A binder for this integral membrane protein from Actinomycetes faced a problem of mixed chemistry. The site was largely a helical surface of aromatic and aliphatic side chains, with an arginine-rich loop at one end, so it presented both nonpolar shape and positive charge to be recognized.

Target sequence: MTTATITVRSAPSRRWDRIGRGLMALNSAVTFAVFINGFFLMADASDDRMMVEGWRTFGYLVFSAMWAMLAYRPRRVPAIWEMVIFHKAAATVLAFTILDTTEGMQSSVTDTTVAALTIFAYIVCRGWQSWRVIKRDDAPANAL

The starting binder, 68 residues forming two helices joined by a loop: SSEKIAKILSETVSSVGSELFEVIINSSDDEDDEEGSILFQSTLFNQLIKIYKAMIKIFEIFKEEKKQ

Nothing was measured in a laboratory; every structure and outcome was a computed prediction. Each design was made from, and compared with, the best one so far, called the baseline.

## Design 1

The substitution p.Phe62Leu changed a residue in the binder's second helix that lay against target Phe40 and Ala43. In its presence, predicted binding appeared enhanced, and this became the baseline. Leu62 retained target Phe40, which binder Ile58 now also reached. The smaller side chain may have let the helix settle closer.

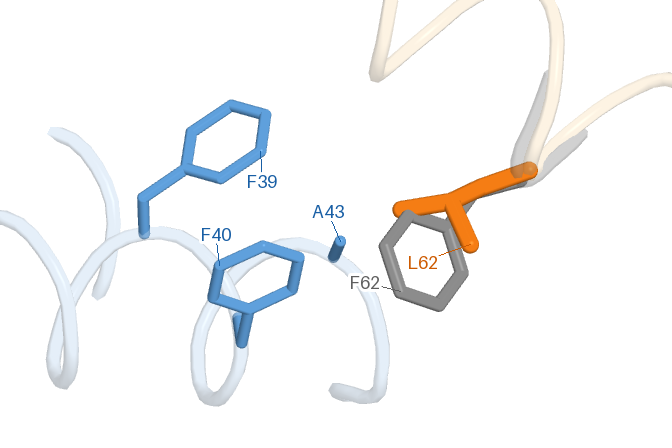
The p.Phe62Leu substitution near target Phe39, Phe40 and Ala43, with the old side chain gray, the new one orange and target residues blue. Only one of the repeated predictions is pictured each time, with dashes for its possible hydrogen bonds; a bond that most other predictions lack is treated as absent in the text.

## Design 2

Binder Phe59, replaced in p.Phe59Val, had spanned target Phe39, Met42, Ala43 and Met50. Modelled binding after the substitution was reduced, and the baseline stood. No reliable complex emerged, but short, β-branched valine probably could not reach across this patch.

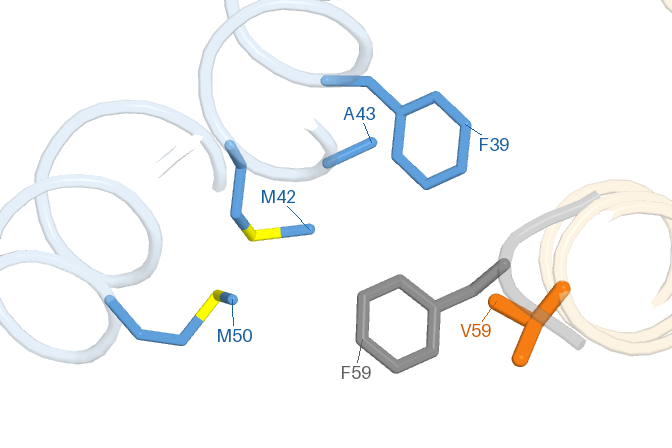
The p.Phe59Val substitution beside target Phe39, Met42, Ala43 and Met50.

## Design 3

This design combined p.Asp33Asn, p.Phe59Leu and p.Glu65Asp. Of the original binder residues, only Phe59 touched the target steadily. For this variant, the predicted strength of binding shrank, and it was set aside. The binder could not be placed with confidence, and no single substitution could be blamed.

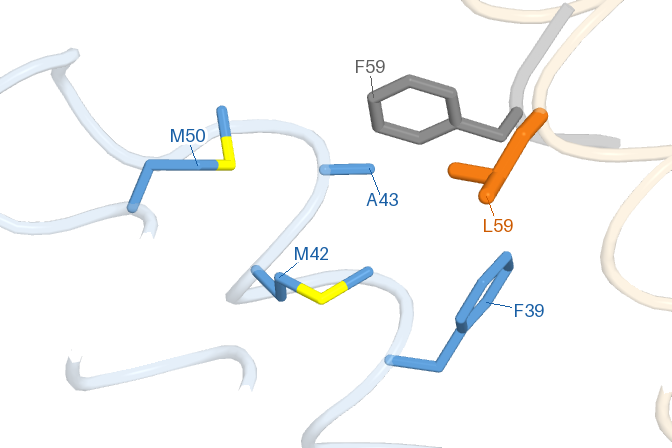
The p.Phe59Leu substitution near target Phe39, Met42, Ala43 and Met50.

## Design 4

In p.Phe40Leu, the second helix gave up a ring that rested on target Ala68, Met69 and Tyr72. The computed consequence was greatly weakened binding, so binder Phe40 stayed. The model found no dependable arrangement, suggesting that leucine could not replace the broad aromatic face.

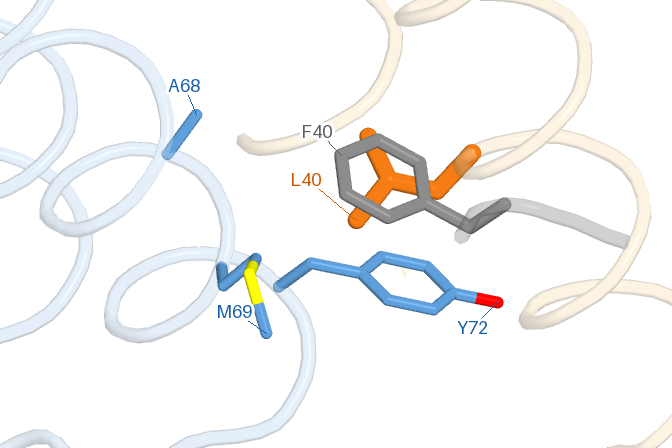
The p.Phe40Leu substitution opposite target Ala68, Met69 and Tyr72.

## Design 5

Tyr52, on the binder's second helix, only grazed target Phe58 before p.Tyr52Leu. The prediction for binding was a gain, and the substitution was carried forward. Leu52 grazed the same ring, while binder Leu9 lost target Phe40, so the contacts did not explain the improvement.

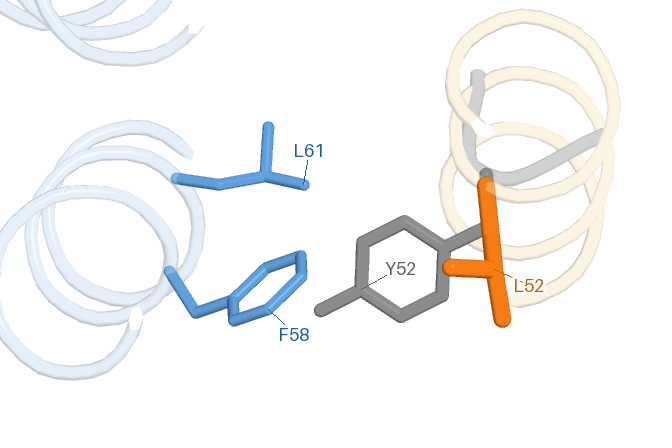
The p.Tyr52Leu substitution near target Phe58 and Leu61.

## Design 6

The substitution p.Ile51Gly removed a second-helix side chain nestled among target Phe32, Phe35 and Leu61. With glycine there, predicted binding appeared sharply diminished, and the baseline was kept. No credible complex formed. With bulky binder neighbors still in place, the removal may have left a cavity that the surfaces could not close.

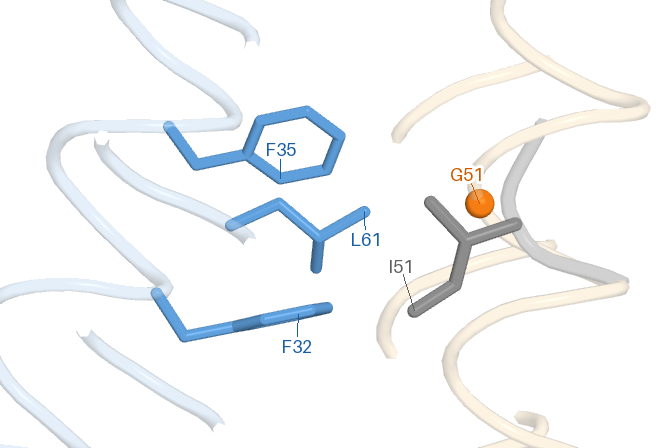
The p.Ile51Gly substitution among target Phe32, Phe35 and Leu61.

## Design 7

Glu11, shortened by p.Glu11Asp, sat in the binder's first helix without a lasting target contact. Modelled binding afterward was essentially unchanged, and the baseline remained. Asp11 likewise stayed clear of the target, as suited a conservative change outside the interface.

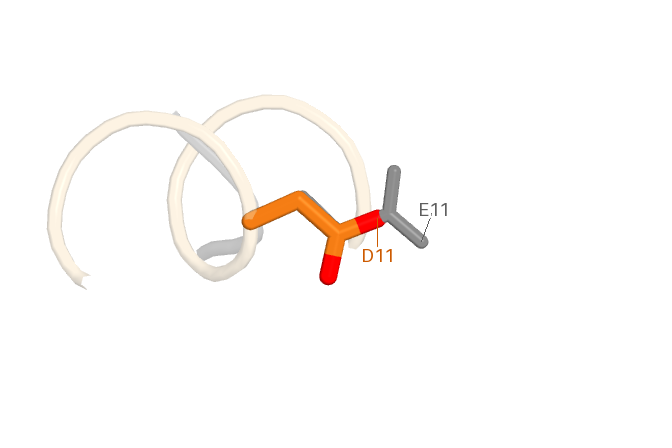
The p.Glu11Asp substitution, with no target residue close enough to draw.

## Design 8

Here p.Phe59Leu was made alone, at a ring then touching target Phe39, Ala43 and Met50. The predicted strength of binding persisted, and the substitution was not adopted. Leu59 exchanged target Met50 for Met42, and binder Leu52 settled against target Phe58. Leucine apparently had the reach that valine lacked, so the loss in design 3 probably involved the accompanying substitutions.

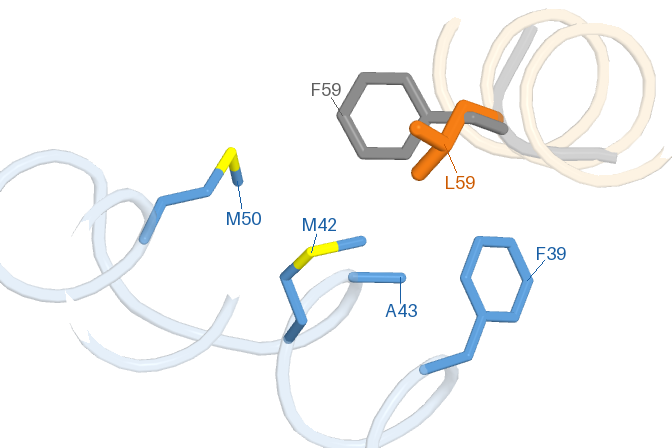
The p.Phe59Leu substitution beside target Phe39, Met42, Ala43 and Met50.

## Design 9

The substitutions p.Leu9Ala, p.Ile51Gly and p.Met55Gly trimmed both binder helices. Leu9 had touched target Ile36; Ile51, target Phe32, Phe35 and Leu61; and Met55, target Phe35, Phe39 and Phe58. The computed consequence was strengthened binding, and all three entered the baseline.

The glycines only brushed the target, but the first helix engaged more fully: Ala9 met target Phe40, Thr12 met target Phe32, and Val13 added target Ala33 and Ile36. Binder Gln41 and Leu44 left target Met69, and Ser27 lost its hydrogen bond to target Tyr72. Since p.Ile51Gly alone had been harmful, joint trimming probably allowed a closer seating that the single removal could not.

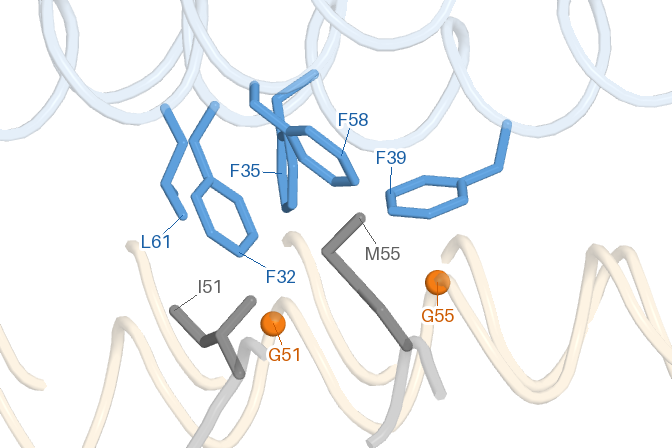
The p.Ile51Gly and p.Met55Gly substitutions facing target Phe32, Phe35, Phe39, Phe58 and Leu61.

## Design 10

In the binder's loop, p.Ser27Trp replaced a serine that hydrogen-bonded to target Arg21 and lay against Tyr72. The prediction for binding was a large loss, and serine was retained. Trp27 touched both residues but lacked the hydrogen bond. Also lost were binder Ile24's contact with target Ala71, Ser28's backbone hydrogen bond to target Arg73, and Asp29's salt bridge to target Arg21. The bulky indole probably displaced the loop.

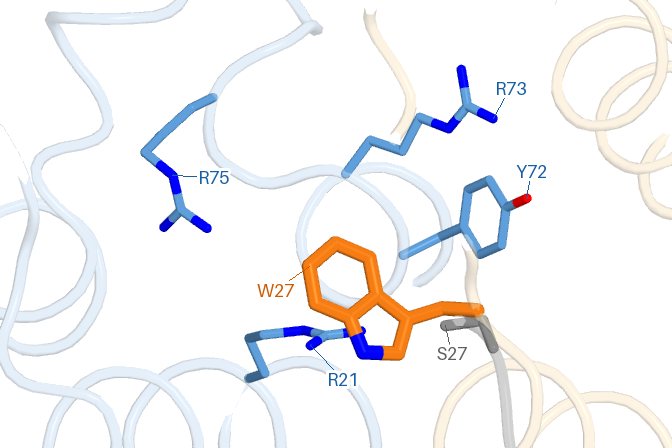
The p.Ser27Trp substitution near target Arg21, Tyr72, Arg73 and Arg75.

## Design 11

The substitution p.Gly36Asp added a carboxylate early in the second helix, where glycine had offered a backbone hydrogen bond to target Tyr72. In its presence, predicted binding appeared enhanced, giving a new baseline. Asp36 kept that bond, hydrogen-bonded further to Tyr72 and formed a salt bridge with target Arg73. This pairing apparently outweighed the loss of links from binder Asp29 to target Arg21 and binder Asp30 to target Arg73.

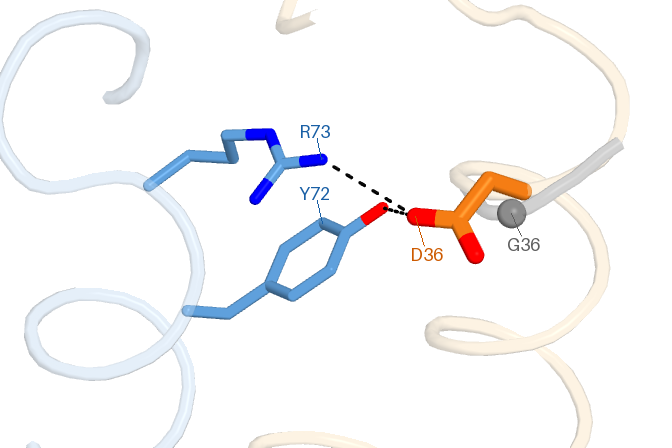
The p.Gly36Asp substitution beside target Tyr72 and Arg73.

## Design 12

This design paired p.Ile5Ala with p.Phe59Leu. Binder Ile5 had rested on target Phe40, and Phe59 on target Met42, Ala43 and Met50. Modelled binding improved, and both were carried forward. Ala5 still touched target Phe40, while Leu59 kept Met42 and Ala43. Less bulk may have suited the closer seating, although neither substitution was tested alone on this baseline.

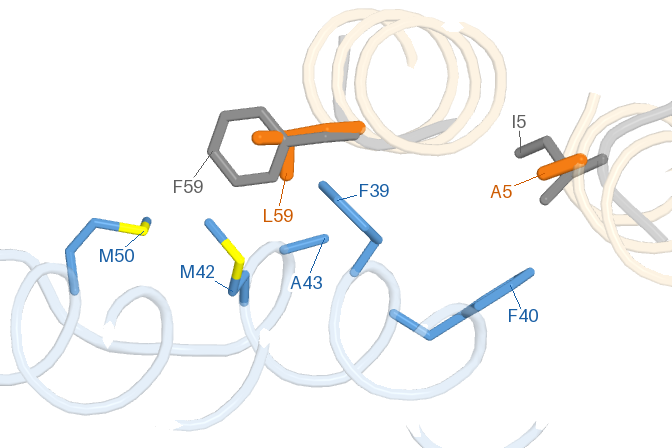
The p.Ile5Ala and p.Phe59Leu substitutions near target Phe39, Phe40, Met42, Ala43 and Met50.

## Design 13

The substitution p.Val16Ile enlarged a first-helix residue in contact with target Phe32. The predicted strength of binding shrank, so valine stayed. Ile16 kept that contact and binder Phe21 gained target Ala25, leaving the decline without an evident cause.

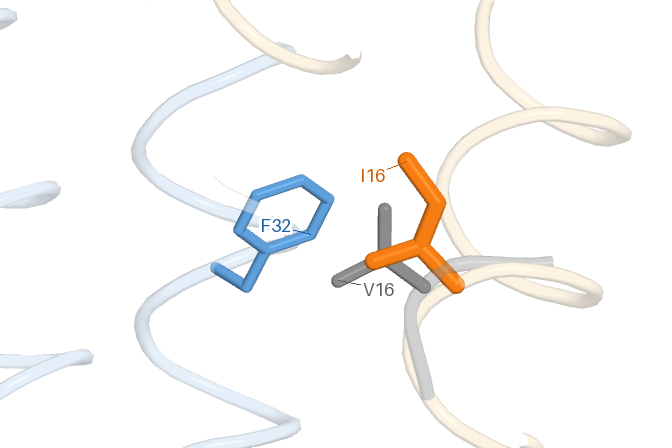
The p.Val16Ile substitution against target Phe32.

## Design 14

Before p.Glu31Met, the binder's loop glutamate formed a salt bridge with target Arg75 and leaned on Arg73 and Arg76. The computed consequence was weakened binding, and the baseline held. Met31 merely skimmed Arg73. New contacts from binder Phe21 to target Ala25 and Ile24 to target Arg21 apparently could not offset the lost charge pairing.

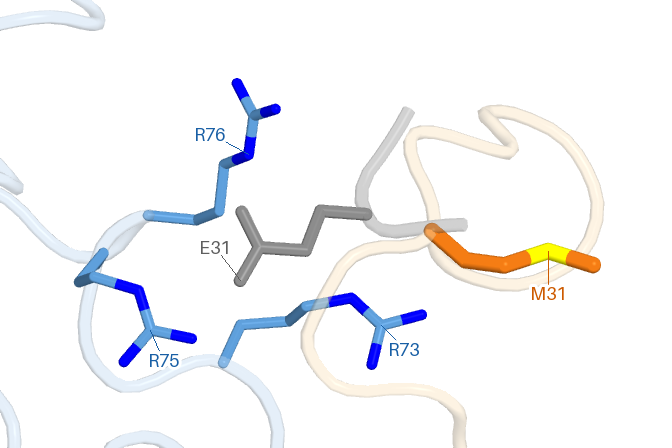
The p.Glu31Met substitution among target Arg73, Arg75 and Arg76.

## Design 15

Together, p.Ala9Leu and p.Gly51Ile restored two starting residues. Binder Ala9 had touched target Phe40, while Gly51 lay lightly against target Phe32, Phe35 and Ile36. The prediction for binding was a large loss, and neither was kept. No trustworthy complex was obtained; the restored bulk plausibly obstructed the closer fit, though the two effects could not be separated.

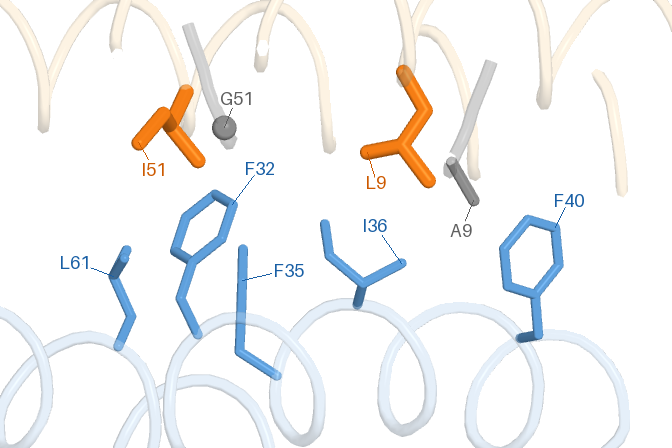
The p.Ala9Leu and p.Gly51Ile substitutions near target Phe32, Phe35, Ile36, Phe40 and Leu61.

## Design 16

This design joined p.Ala6Lys, p.Phe45Glu and p.Gln47Ala. Binder Ala6 had grazed target Phe40, Gln47 had grazed target Phe32, and Phe45 had no stable partner. Predicted binding appeared unaffected, and the baseline continued. Lys6 lay against target Phe40, while Glu45 and Ala47 remained peripheral. Binder Leu59 gained target Phe39 as Leu48 lost target Ala65 and Leu52 lost target Phe35, shifts that may have cancelled.

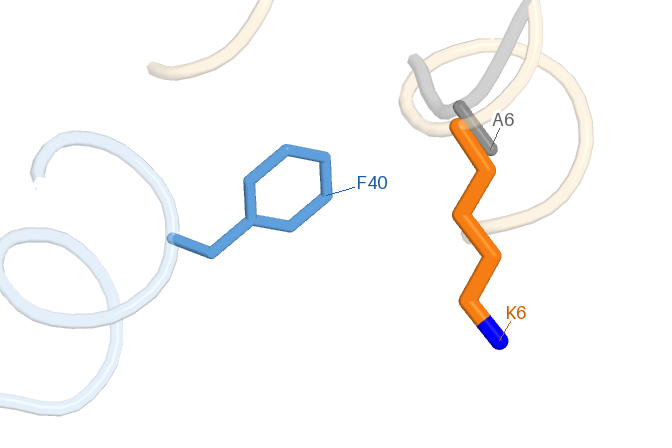
The p.Ala6Lys substitution beside target Phe40.

## Design 17

The substitution p.Ile56Phe put a ring on the second helix where isoleucine had scarcely reached target Phe39. Modelled binding was about the same, so the baseline stood. Phe56 met target Phe39 and Phe58, but added aromatic contact at this margin seemed to contribute little.

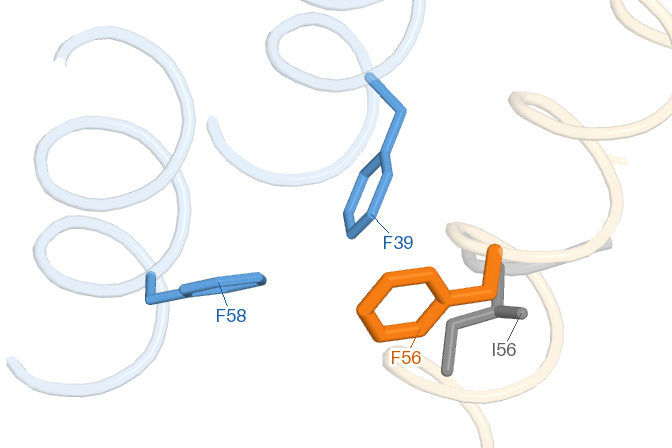
The p.Ile56Phe substitution near target Phe39 and Phe58.

## Design 18

Binder Leu48 lay on target Leu61 and Ala65 before p.Leu48Ile moved its branch point. The predicted strength of binding persisted, and leucine was retained. Ile48 kept only Leu61, while binder Leu59 gained target Phe39. Either isomer seemed to supply enough nonpolar surface.

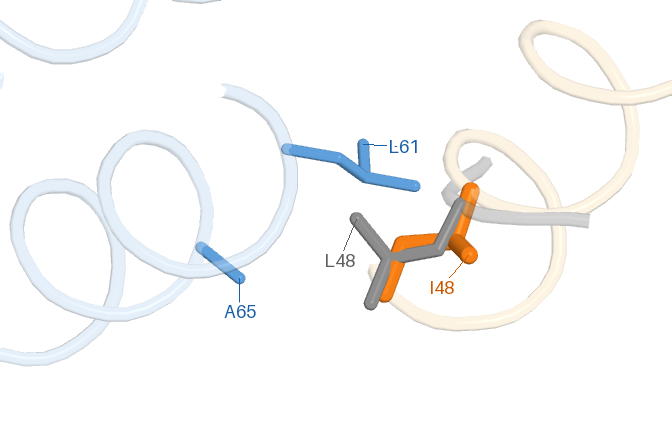
The p.Leu48Ile substitution opposite target Leu61 and Ala65.

## Design 19

The substitution p.Val16Leu revisited the binder position touching target Phe32. The computed consequence was preserved binding, with no change of baseline. Leu16 held Phe32; binder Thr12 gained target Ile36, and Phe21 and Ile24 gained target Ala25, while Val13 lost target Phe32 and Leu48 lost target Ala65. Because leucine was tolerated, isoleucine's penalty probably reflected shape more than size.

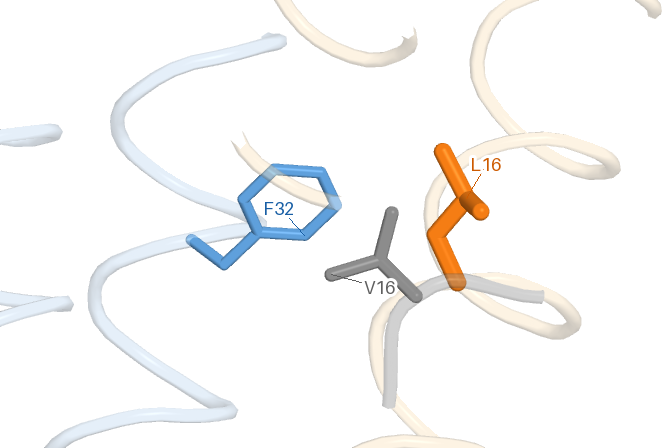
The p.Val16Leu substitution against target Phe32.

## What the predictions favored

Design 12 was the best overall, with a confidently modelled interface and far better predicted binding than the start. It carried p.Ile5Ala, p.Leu9Ala, p.Gly36Asp, p.Ile51Gly, p.Tyr52Leu, p.Met55Gly, p.Phe59Leu and p.Phe62Leu.

Final sequence: SSEKAAKIASETVSSVGSELFEVIINSSDDEDDEEDSILFQSTLFNQLIKGLKAGIKILEILKEEKKQ

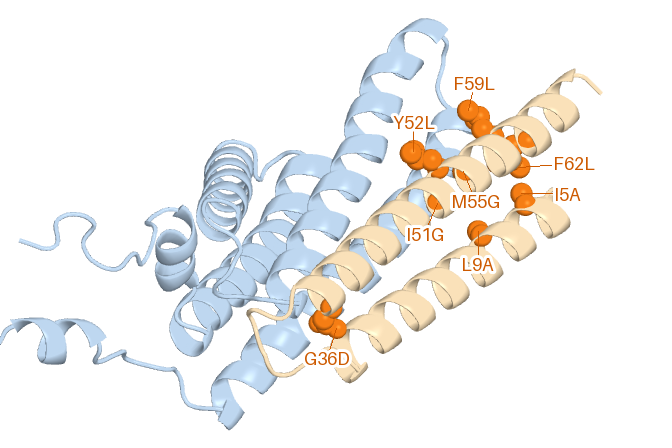
The whole final complex, with the target pale blue, the binder pale orange and side chains that differ from the start as orange spheres.

Along the target's ridge from Phe32 to Phe40, the predictions favored small binder residues: alanine at 5 and 9 and glycine at 51 and 55, with the last three reduced together. Moderate aliphatic side chains surrounded them: valine at 13 and 16 on target Phe32, and leucine at 48, 52, 59 and 62 across target Leu61, Phe58, Met42 and Phe40, respectively. Binder position 40 called for its aromatic ring against target Ala68, Met69 and Tyr72.

At the arginine-rich loop, the predictions favored binder carboxylates, Glu31 for target Arg75 and Asp36 for target Arg73, with a compact Ser27 nearby. They disfavored tryptophan at binder position 27, an uncharged methionine at 31, leucine at 40, valine at 59, isoleucine at 16, glycine at 51 on its own, and the joint return of bulk at 9 and 51.